A leucine, preceded along its helix by two arginines, marks the site studied here on a TetR/AcrR family transcriptional regulator from Rhodococcus. The binder was a two-helix miniprotein of 63 residues. All structures were predicted, and every verdict on binding was computed from their interfaces, not measured.

Target: MDVLPESGQERHRDGTTSTGLIYQYFVDKQDIFAALLSESQLEMADFVNSLPREQGLSALLESMISEFARHWARVGRLTTTWRDIEGMAGSDRESMRELHASVAIYNSALIRALTESAAAEGSRSIDDPALIHLVLSGLKGLSDTIVINIAKEVTPEYFVSFSARALARSITE

Starting binder: MEFKLDKNGDLSPEEYEIAAEILEEMIIMMAKRKGKKLTKKELDDLVDIFIIALKEELKEQQQ

Structure prediction before any mutation:
Amino acid sequence: MDVLPESGQERHRDGTTSTGLIYQYFVDKQDIFAALLSESQLEMADFVNSLPREQGLSALLESMISEFARHWARVGRLTTTWRDIEGMAGSDRESMRELHASVAIYNSALIRALTESAAAEGSRSIDDPALIHLVLSGLKGLSDTIVINIAKEVTPEYFVSFSARALARSITE
Amino acid sequence: MEFKLDKNGDLSPEEYEIAAEILEEMIIMMAKRKGKKLTKKELDDLVDIFIIALKEELKEQQQ
Repeated sequence: MDVLPESGQERHRDGTTSTGLIYQYFVDKQDIFAALLSESQLEMADFVNSLPREQGLSALLESMISEFARHWARVGRLTTTWRDIEGMAGSDRESMRELHASVAIYNSALIRALTESAAAEGSRSIDDPALIHLVLSGLKGLSDTIVINIAKEVTPEYFVSFSARALARSITE
Repeated sequence: MEFKLDKNGDLSPEEYEIAAEILEEMIIMMAKRKGKKLTKKELDDLVDIFIIALKEELKEQQQ
């Protein structure tokens, strides 16, 4: 089996040991997608850190749902693994350590934003380690619905607002 | 929502341009975070490598 089929875009080095040929470029597929996912996490962390807290939790989540959908609609075309970061676990290589660090940065930024936004409106987010996973799962599922335009009975703007309010109530004490 | 490979394992010209544009923007940002500026050639070479990885990933998922 060959490493890469010849395309009309650029000639690759031909080799009967296809995996070894890719390694000679010091990049394999897993490293590339880990780097892309890491960058995505850091961009989302930057975004959440930029959001105002004083408008409360629902407003924060509305912004997050919208940006998550926009970002995923663009970047998700590059890799399906964006939706299953946990499925990339297990590798001890530097690219995976960097990805895990970037995930931690984003998760921490999101937790702080949720906590601060709830407090700004006089509420308190649920203090449970499951919270971040519920929110991330919700963001993923809501963004999919927007990107695929499944909820045709409503405008995307209404869907985001409705979902943000519902999610905000579900994660407050 | 993913790109689709044709029978030869290639992206259509339109999909190639979209993927290359997204990858270029992300690679520029990755370099910026590390305090590095890429030459035009370096950027183009990295995009090409990432396109190869993208096509390999799509091939595995469309089986």

That leucine, the target's Leu78, met the binder's Phe3, Ile22, Leu23 and Leu54, while charged binder residues paired with the target's Lys29, Glu39, Asp46 and Arg74. Each round mutated the best binder so far, the incumbent.

## Round 1: Phe3 and Lys36

Tyrosine replaced Phe3, which lay against the target's Arg77 and Leu78, and isoleucine replaced Lys36, a loop residue with no lasting contact. The variant was a poorer predicted binder and was dropped. Tyr3 kept both partners and Ile36 reached the target's Tyr25. Elsewhere, binder Glu15 paired with Arg77 and binder Met26 lost the target's Val75, but the contacts offered no clear explanation.

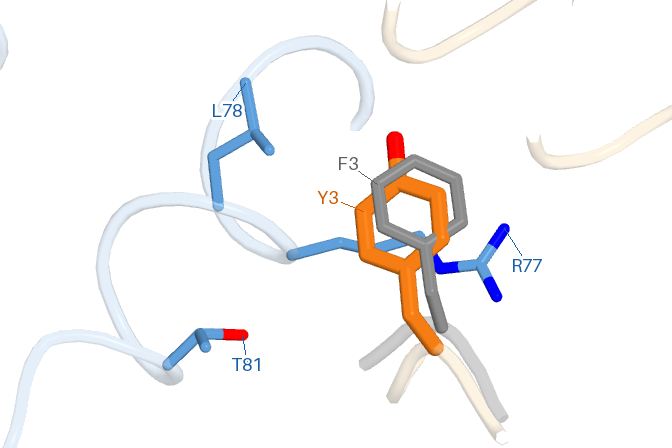
Tyrosine in place of Phe3 near the target's Arg77 and Leu78, with the old binder overlaid on the new pose (old side chain gray, new orange, target residues blue). In every panel, a dashed line is a polar contact in that particular model; the text goes by what most predictions agree on, which may be fewer bonds.

## Round 2: Glu2 and Glu25

Aspartate went in place of Glu2, which grazed the target's Arg77, and leucine in place of Glu25, salt-bridged to the target's Arg74. The pair was predicted to be very harmful, and no reliable pose emerged. Leucine cannot balance an arginine's charge, so the missing bridge was a plausible cause.

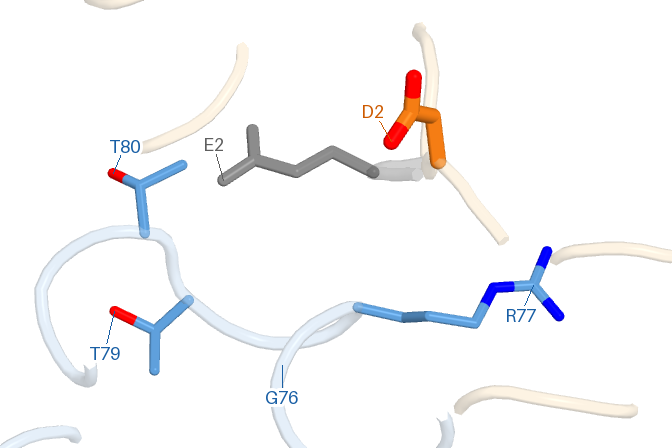
Aspartate in place of Glu2, overlaid on the earlier pose near the target's Arg77.

## Round 3: Phe3, Ile22 and Gln61

This round put aspartate in place of Phe3, tryptophan in place of Ile22 and serine in place of Gln61. The first two had shared the target's Leu78, with Ile22 also meeting Arg74, while Gln61 brushed the target's Thr80. The variant scored far below the incumbent and could not be placed with confidence. Adding both charge and bulk beside Leu78 may have spoiled its nonpolar packing.

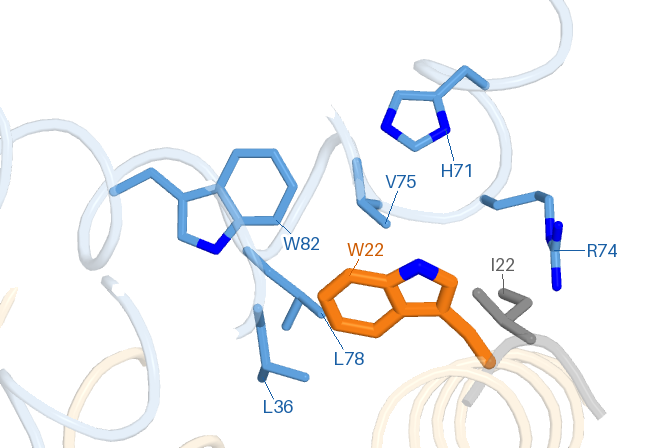
Tryptophan in place of Ile22, with the target's Arg74, Val75 and Leu78.

## Round 4: Tyr16, Ile18 and Ile22

Glutamate replaced Tyr16, which had no steady partner, and glutamine replaced Ile18, at the fringe of the target's Arg77. Tryptophan again replaced Ile22, against the target's Arg74 and Leu78. These mutations were expected to hurt badly. Trp22 nevertheless kept both partners and added Arg77, and the other two positions made no new contacts, leaving the decline unexplained.

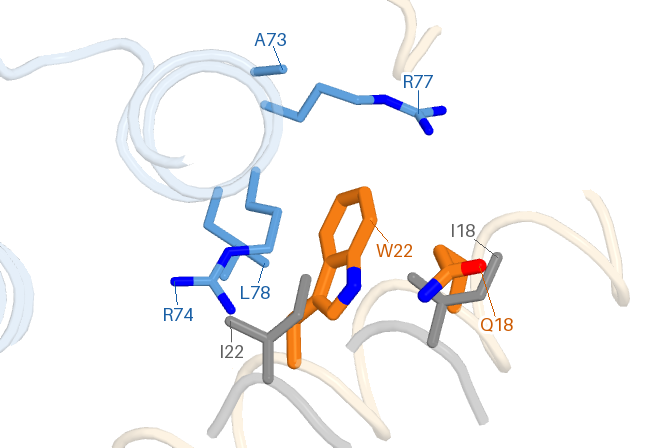
Tryptophan in place of Ile22 and glutamine in place of Ile18, by the target's Arg74, Arg77 and Leu78.

## Round 5: Leu54 and Gln61

Tryptophan took the place of Leu54, which rested on the target's Leu78, and serine that of Gln61, barely in reach of the target's Thr80. The changes were predicted to destabilize the complex greatly. Trp54 touched the target's Phe33 and Leu78 and hydrogen-bonded to the latter's backbone, but the pose shifted and binder Ala53 left the target's Ile32. The large ring may have won its contacts at its neighbor's expense.

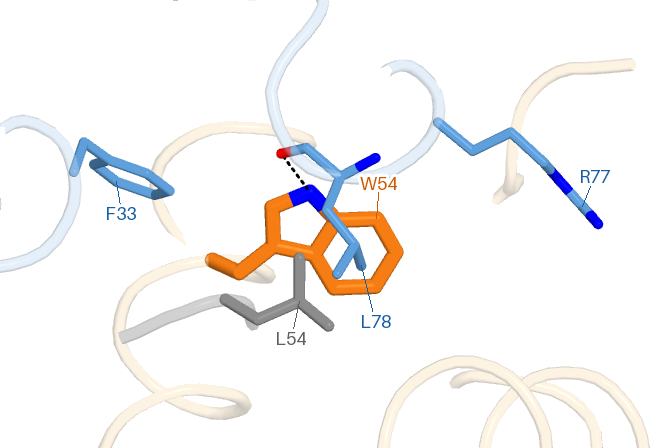
Tryptophan in place of Leu54, beside the target's Phe33 and Leu78.

## Round 6: Ile22 and Asp48

Tryptophan in place of Ile22, the neighbor of the target's Arg74 and Leu78, came with arginine in place of Asp48, which had no regular contact. The result was a much poorer predicted binder. In a shifted pose, Trp22 met the target's Ala73 and Arg74 but missed Leu78, and Arg48 found no partner. Three heavy losses now shared Trp22, suggesting that it was too bulky, although it was never tried alone.

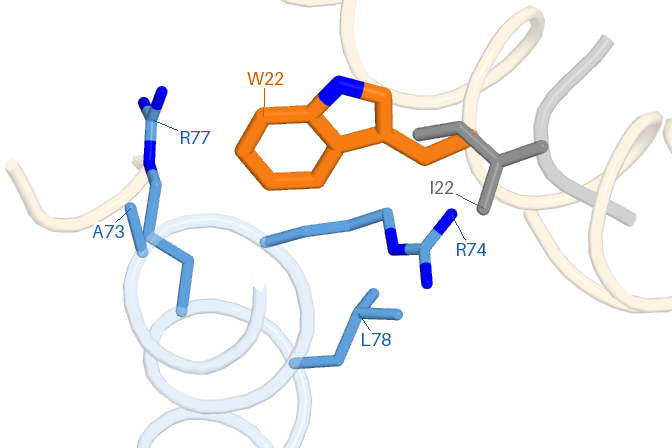
Tryptophan in place of Ile22, with the target's Ala73, Arg74 and Leu78.

## Round 7: Arg33 and Ile51

Lysine replaced both Arg33 and Ile51. Arg33 had bridged the target's Glu39 and Asp46 and leaned on its Leu42, whereas Ile51 made no persistent contact. The variant scored far below the incumbent, without a credible pose. Lysine retains the charge but lacks the broad guanidinium group suited to spanning two carboxylates. Losing the nonpolar Ile51 might also have unsettled the binder's fold.

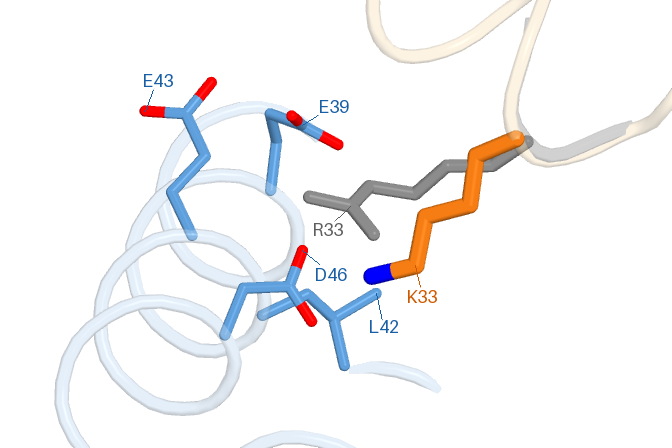
Lysine in place of Arg33, overlaid on the earlier pose near the target's Glu39 and Asp46.

## Round 8: Leu11 and Met30

The mutations were lysine in place of Leu11, a loop residue without a steady partner, and isoleucine in place of Met30, which lay on the target's Leu36 and Glu39. Together they were predicted to be severely harmful, and the binder's placement became uncertain. Short, branched isoleucine may have lacked methionine's flexible reach, though Lys11 could equally have been responsible.

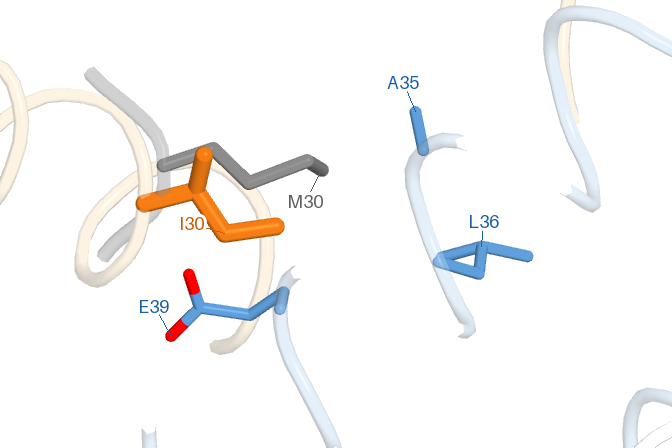
Isoleucine in place of Met30, overlaid on the earlier pose by the target's Leu36 and Glu39.

## Round 9: Leu23 and Glu57

Isoleucine replaced Leu23, which touched the target's Leu36 and Leu78. Aspartate replaced Glu57, which paired with the target's Lys29 and lay against its Phe33. The combination was expected to hurt. Ile23 lost Leu36, while Asp57 kept its salt bridge but exchanged Phe33 for a hydrogen bond to the target's Thr81. Both conservative changes thus gave up nonpolar contact, a likely source of the decline.

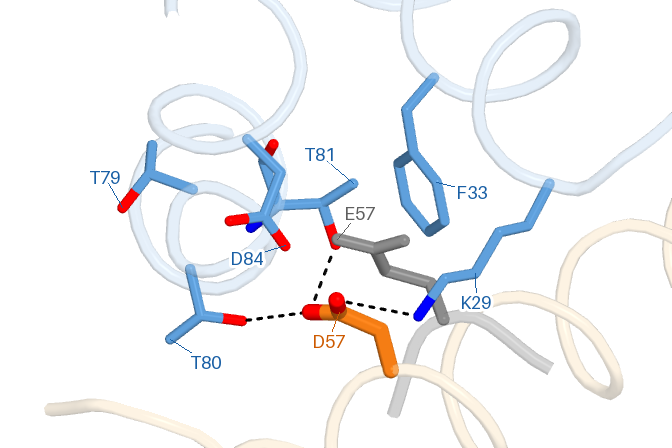
Aspartate in place of Glu57, among the target's Lys29, Phe33 and Thr81.

## Round 10: Met1 and Phe3

Phenylalanine went in place of Met1, which skimmed the target's Arg77, and tyrosine in place of Phe3, on the target's Arg77 and Leu78. This variant scored above the starting design and became the incumbent. Both positions kept their contacts, but the pose shifted and binder Ile49 reached the target's Ile22. Since Tyr3 had also appeared in the first round's loss, the gain may have reflected the overall seating more than that side chain.

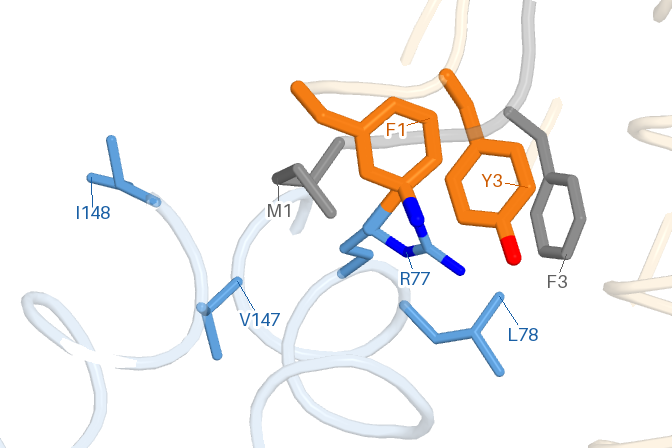
Phenylalanine in place of Met1 and tyrosine in place of Phe3, near the target's Arg77 and Leu78.

## Round 11: Phe50, Glu56 and Gln61

Methionine replaced Phe50, which nestled among the target's Phe26, Ile32 and Leu36. Phenylalanine replaced Glu56, marginally touching the target's Lys29, and lysine replaced Gln61, which now hydrogen-bonded to the target's Thr81 backbone and lay on its Arg83. The set was predicted to destabilize the complex severely, and no dependable pose was found. Methionine may have filled the hydrophobic patch less well, and Lys61 may have been repelled by Arg83.

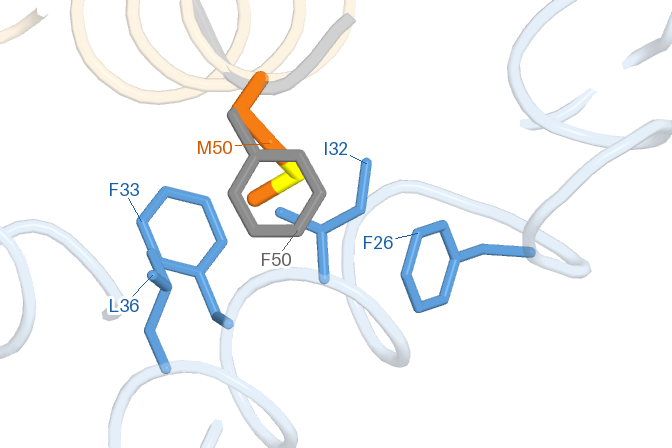
Methionine in place of Phe50, overlaid on the earlier pose among the target's Phe26, Ile32 and Leu36.

## Round 12: Ile18, Lys36 and Ile49

Glutamate replaced Ile18 and isoleucine replaced Lys36, neither of which had a stable contact, while arginine replaced Ile49, which touched the target's Ile22. The variant was a better predicted binder, and all three mutations were carried forward. In a shifted pose, Glu18 and the binder's Glu15 both formed salt bridges with the target's Arg77. Ile36 settled on the target's Leu21, Ile22 and Tyr25, and Arg49 on its Tyr23. Charge pairing and wider packing probably helped, but no mutation was isolated, and Ile36 had not sufficed in the first round.

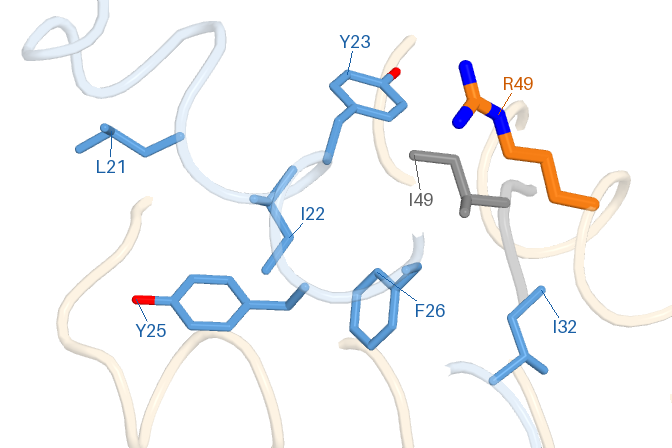
Arginine in place of Ile49, near the target's Ile22 and Tyr23.

## Round 13: Glu15, Glu57 and Gln61

Aspartate replaced Glu15, paired with the target's Arg77. Glutamine replaced Glu57, which bridged to the target's Lys29 amid Phe33, Thr81 and Trp82, and asparagine replaced Gln61, on the target's Thr81 and Arg83. The changes were predicted to be harmless but brought no gain, so the incumbent stayed. Asp15 kept its bridge, Gln57 hydrogen-bonded to Lys29 and Asn61 still bonded to the Thr81 backbone. Preserving these polar links apparently sufficed, despite lost contacts with Phe33 and Arg83.

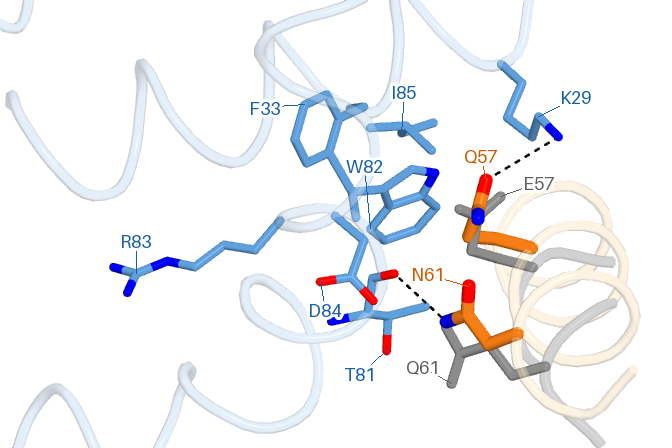
Glutamine in place of Glu57 and asparagine in place of Gln61, by the target's Lys29, Thr81 and Arg83.

## Round 14: Phe1, Tyr3 and Gln61

Methionine returned in place of Phe1, on the target's Arg77, and phenylalanine in place of Tyr3, on its Arg77 and Leu78. Glutamate replaced Gln61, the partner of the target's Thr81 and Arg83. The variant scored about level with the incumbent, which remained. Met1 made a backbone hydrogen bond to Arg77 and touched the target's Val147, Phe3 kept both partners, and Glu61 retained only Arg83. The tyrosine hydroxyl therefore seemed dispensable here.

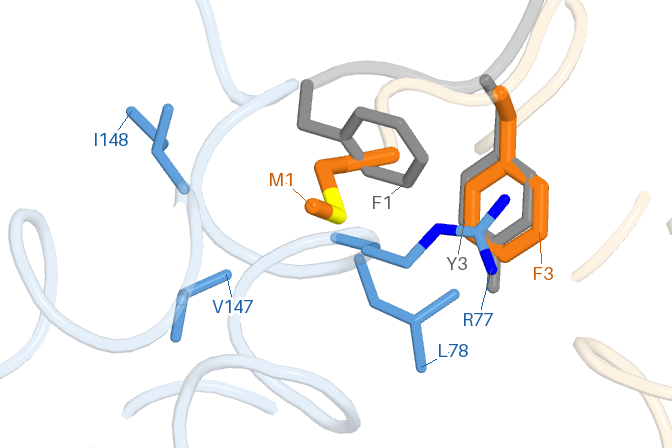
Methionine in place of Phe1 and phenylalanine in place of Tyr3, with the target's Arg77, Leu78 and Val147.

## Round 15: Phe1, Leu46 and Leu58

Tyrosine replaced Phe1, beside the target's Arg77, and phenylalanine replaced Leu46, set against the target's Ile22, Tyr23 and Phe26. Proline replaced Leu58, on the target's Thr81. The mutations were expected to hurt greatly, and gave no trustworthy pose. Proline lacks the backbone NH that a helix needs and may have distorted the binder's second helix. Crowding by Phe46 was another possibility.

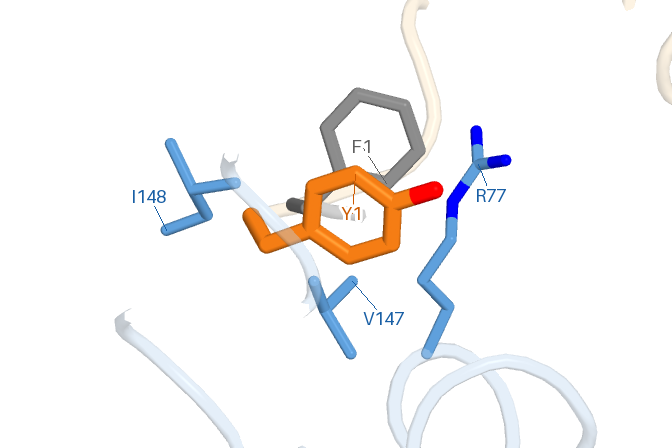
Tyrosine in place of Phe1, overlaid on the earlier pose near the target's Arg77 and Val147.

## Round 16: Tyr3, Leu38 and Phe50

Asparagine went in place of Tyr3, on the target's Arg77 and Leu78, and valine in place of Leu38, on the target's Ile22. Threonine replaced Phe50, among the target's Phe26, Ile32 and Leu36. The variant was a poorer predicted binder. Val38 kept its partner, but Asn3 only grazed Leu78, Thr50 held only Ile32, and binder Glu15 lost its salt bridge. Small polar side chains probably could not cover what the two rings had covered.

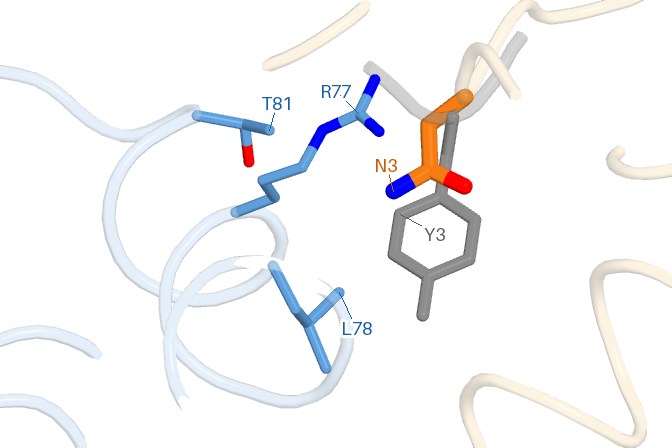
Asparagine in place of Tyr3, near the target's Arg77 and Leu78.

## What the target asked for

The best design came from round 12. It differed from the start by Phe1, Tyr3, Glu18, Ile36 and Arg49, and its interface was predicted with confidence.

Final binder: FEYKLDKNGDLSPEEYEEAAEILEEMIIMMAKRKGIKLTKKELDDLVDRFIIALKEELKEQQQ

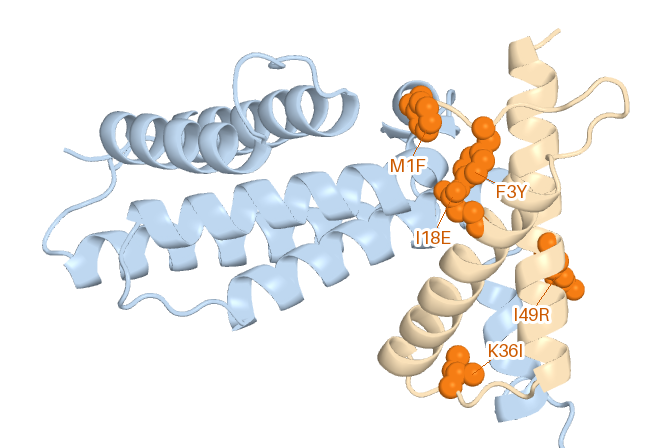
The final complex, with the target pale blue, the binder pale orange and side chains that differ from the start as orange spheres.

Because mutations always came in groups, preferences at single positions remained inferences. The predictions favored a nonpolar center, with an aromatic ring at binder position 3 and Ile22 and Leu23 around the target's Leu78. The binder's Met26, Met30 and Phe50 covered the target's Leu36, and its Ile36, Leu46 and Arg49 extended the packing across the target's Leu21 to Phe26.

Around that center, the predictions favored complementary charges: acids at binder positions 15, 18 and 25 for the target's Arg77 and Arg74, and arginine at 33 for its Glu39 and Asp46. Binder position 57 accepted glutamate or glutamine opposite the target's Lys29, and positions 1 and 61 allowed some variety. They weighed against tryptophan at binder positions 22 and 54, small polar residues at 3 and 50, replacing Glu25, Met30 or Arg33, and proline within the second helix.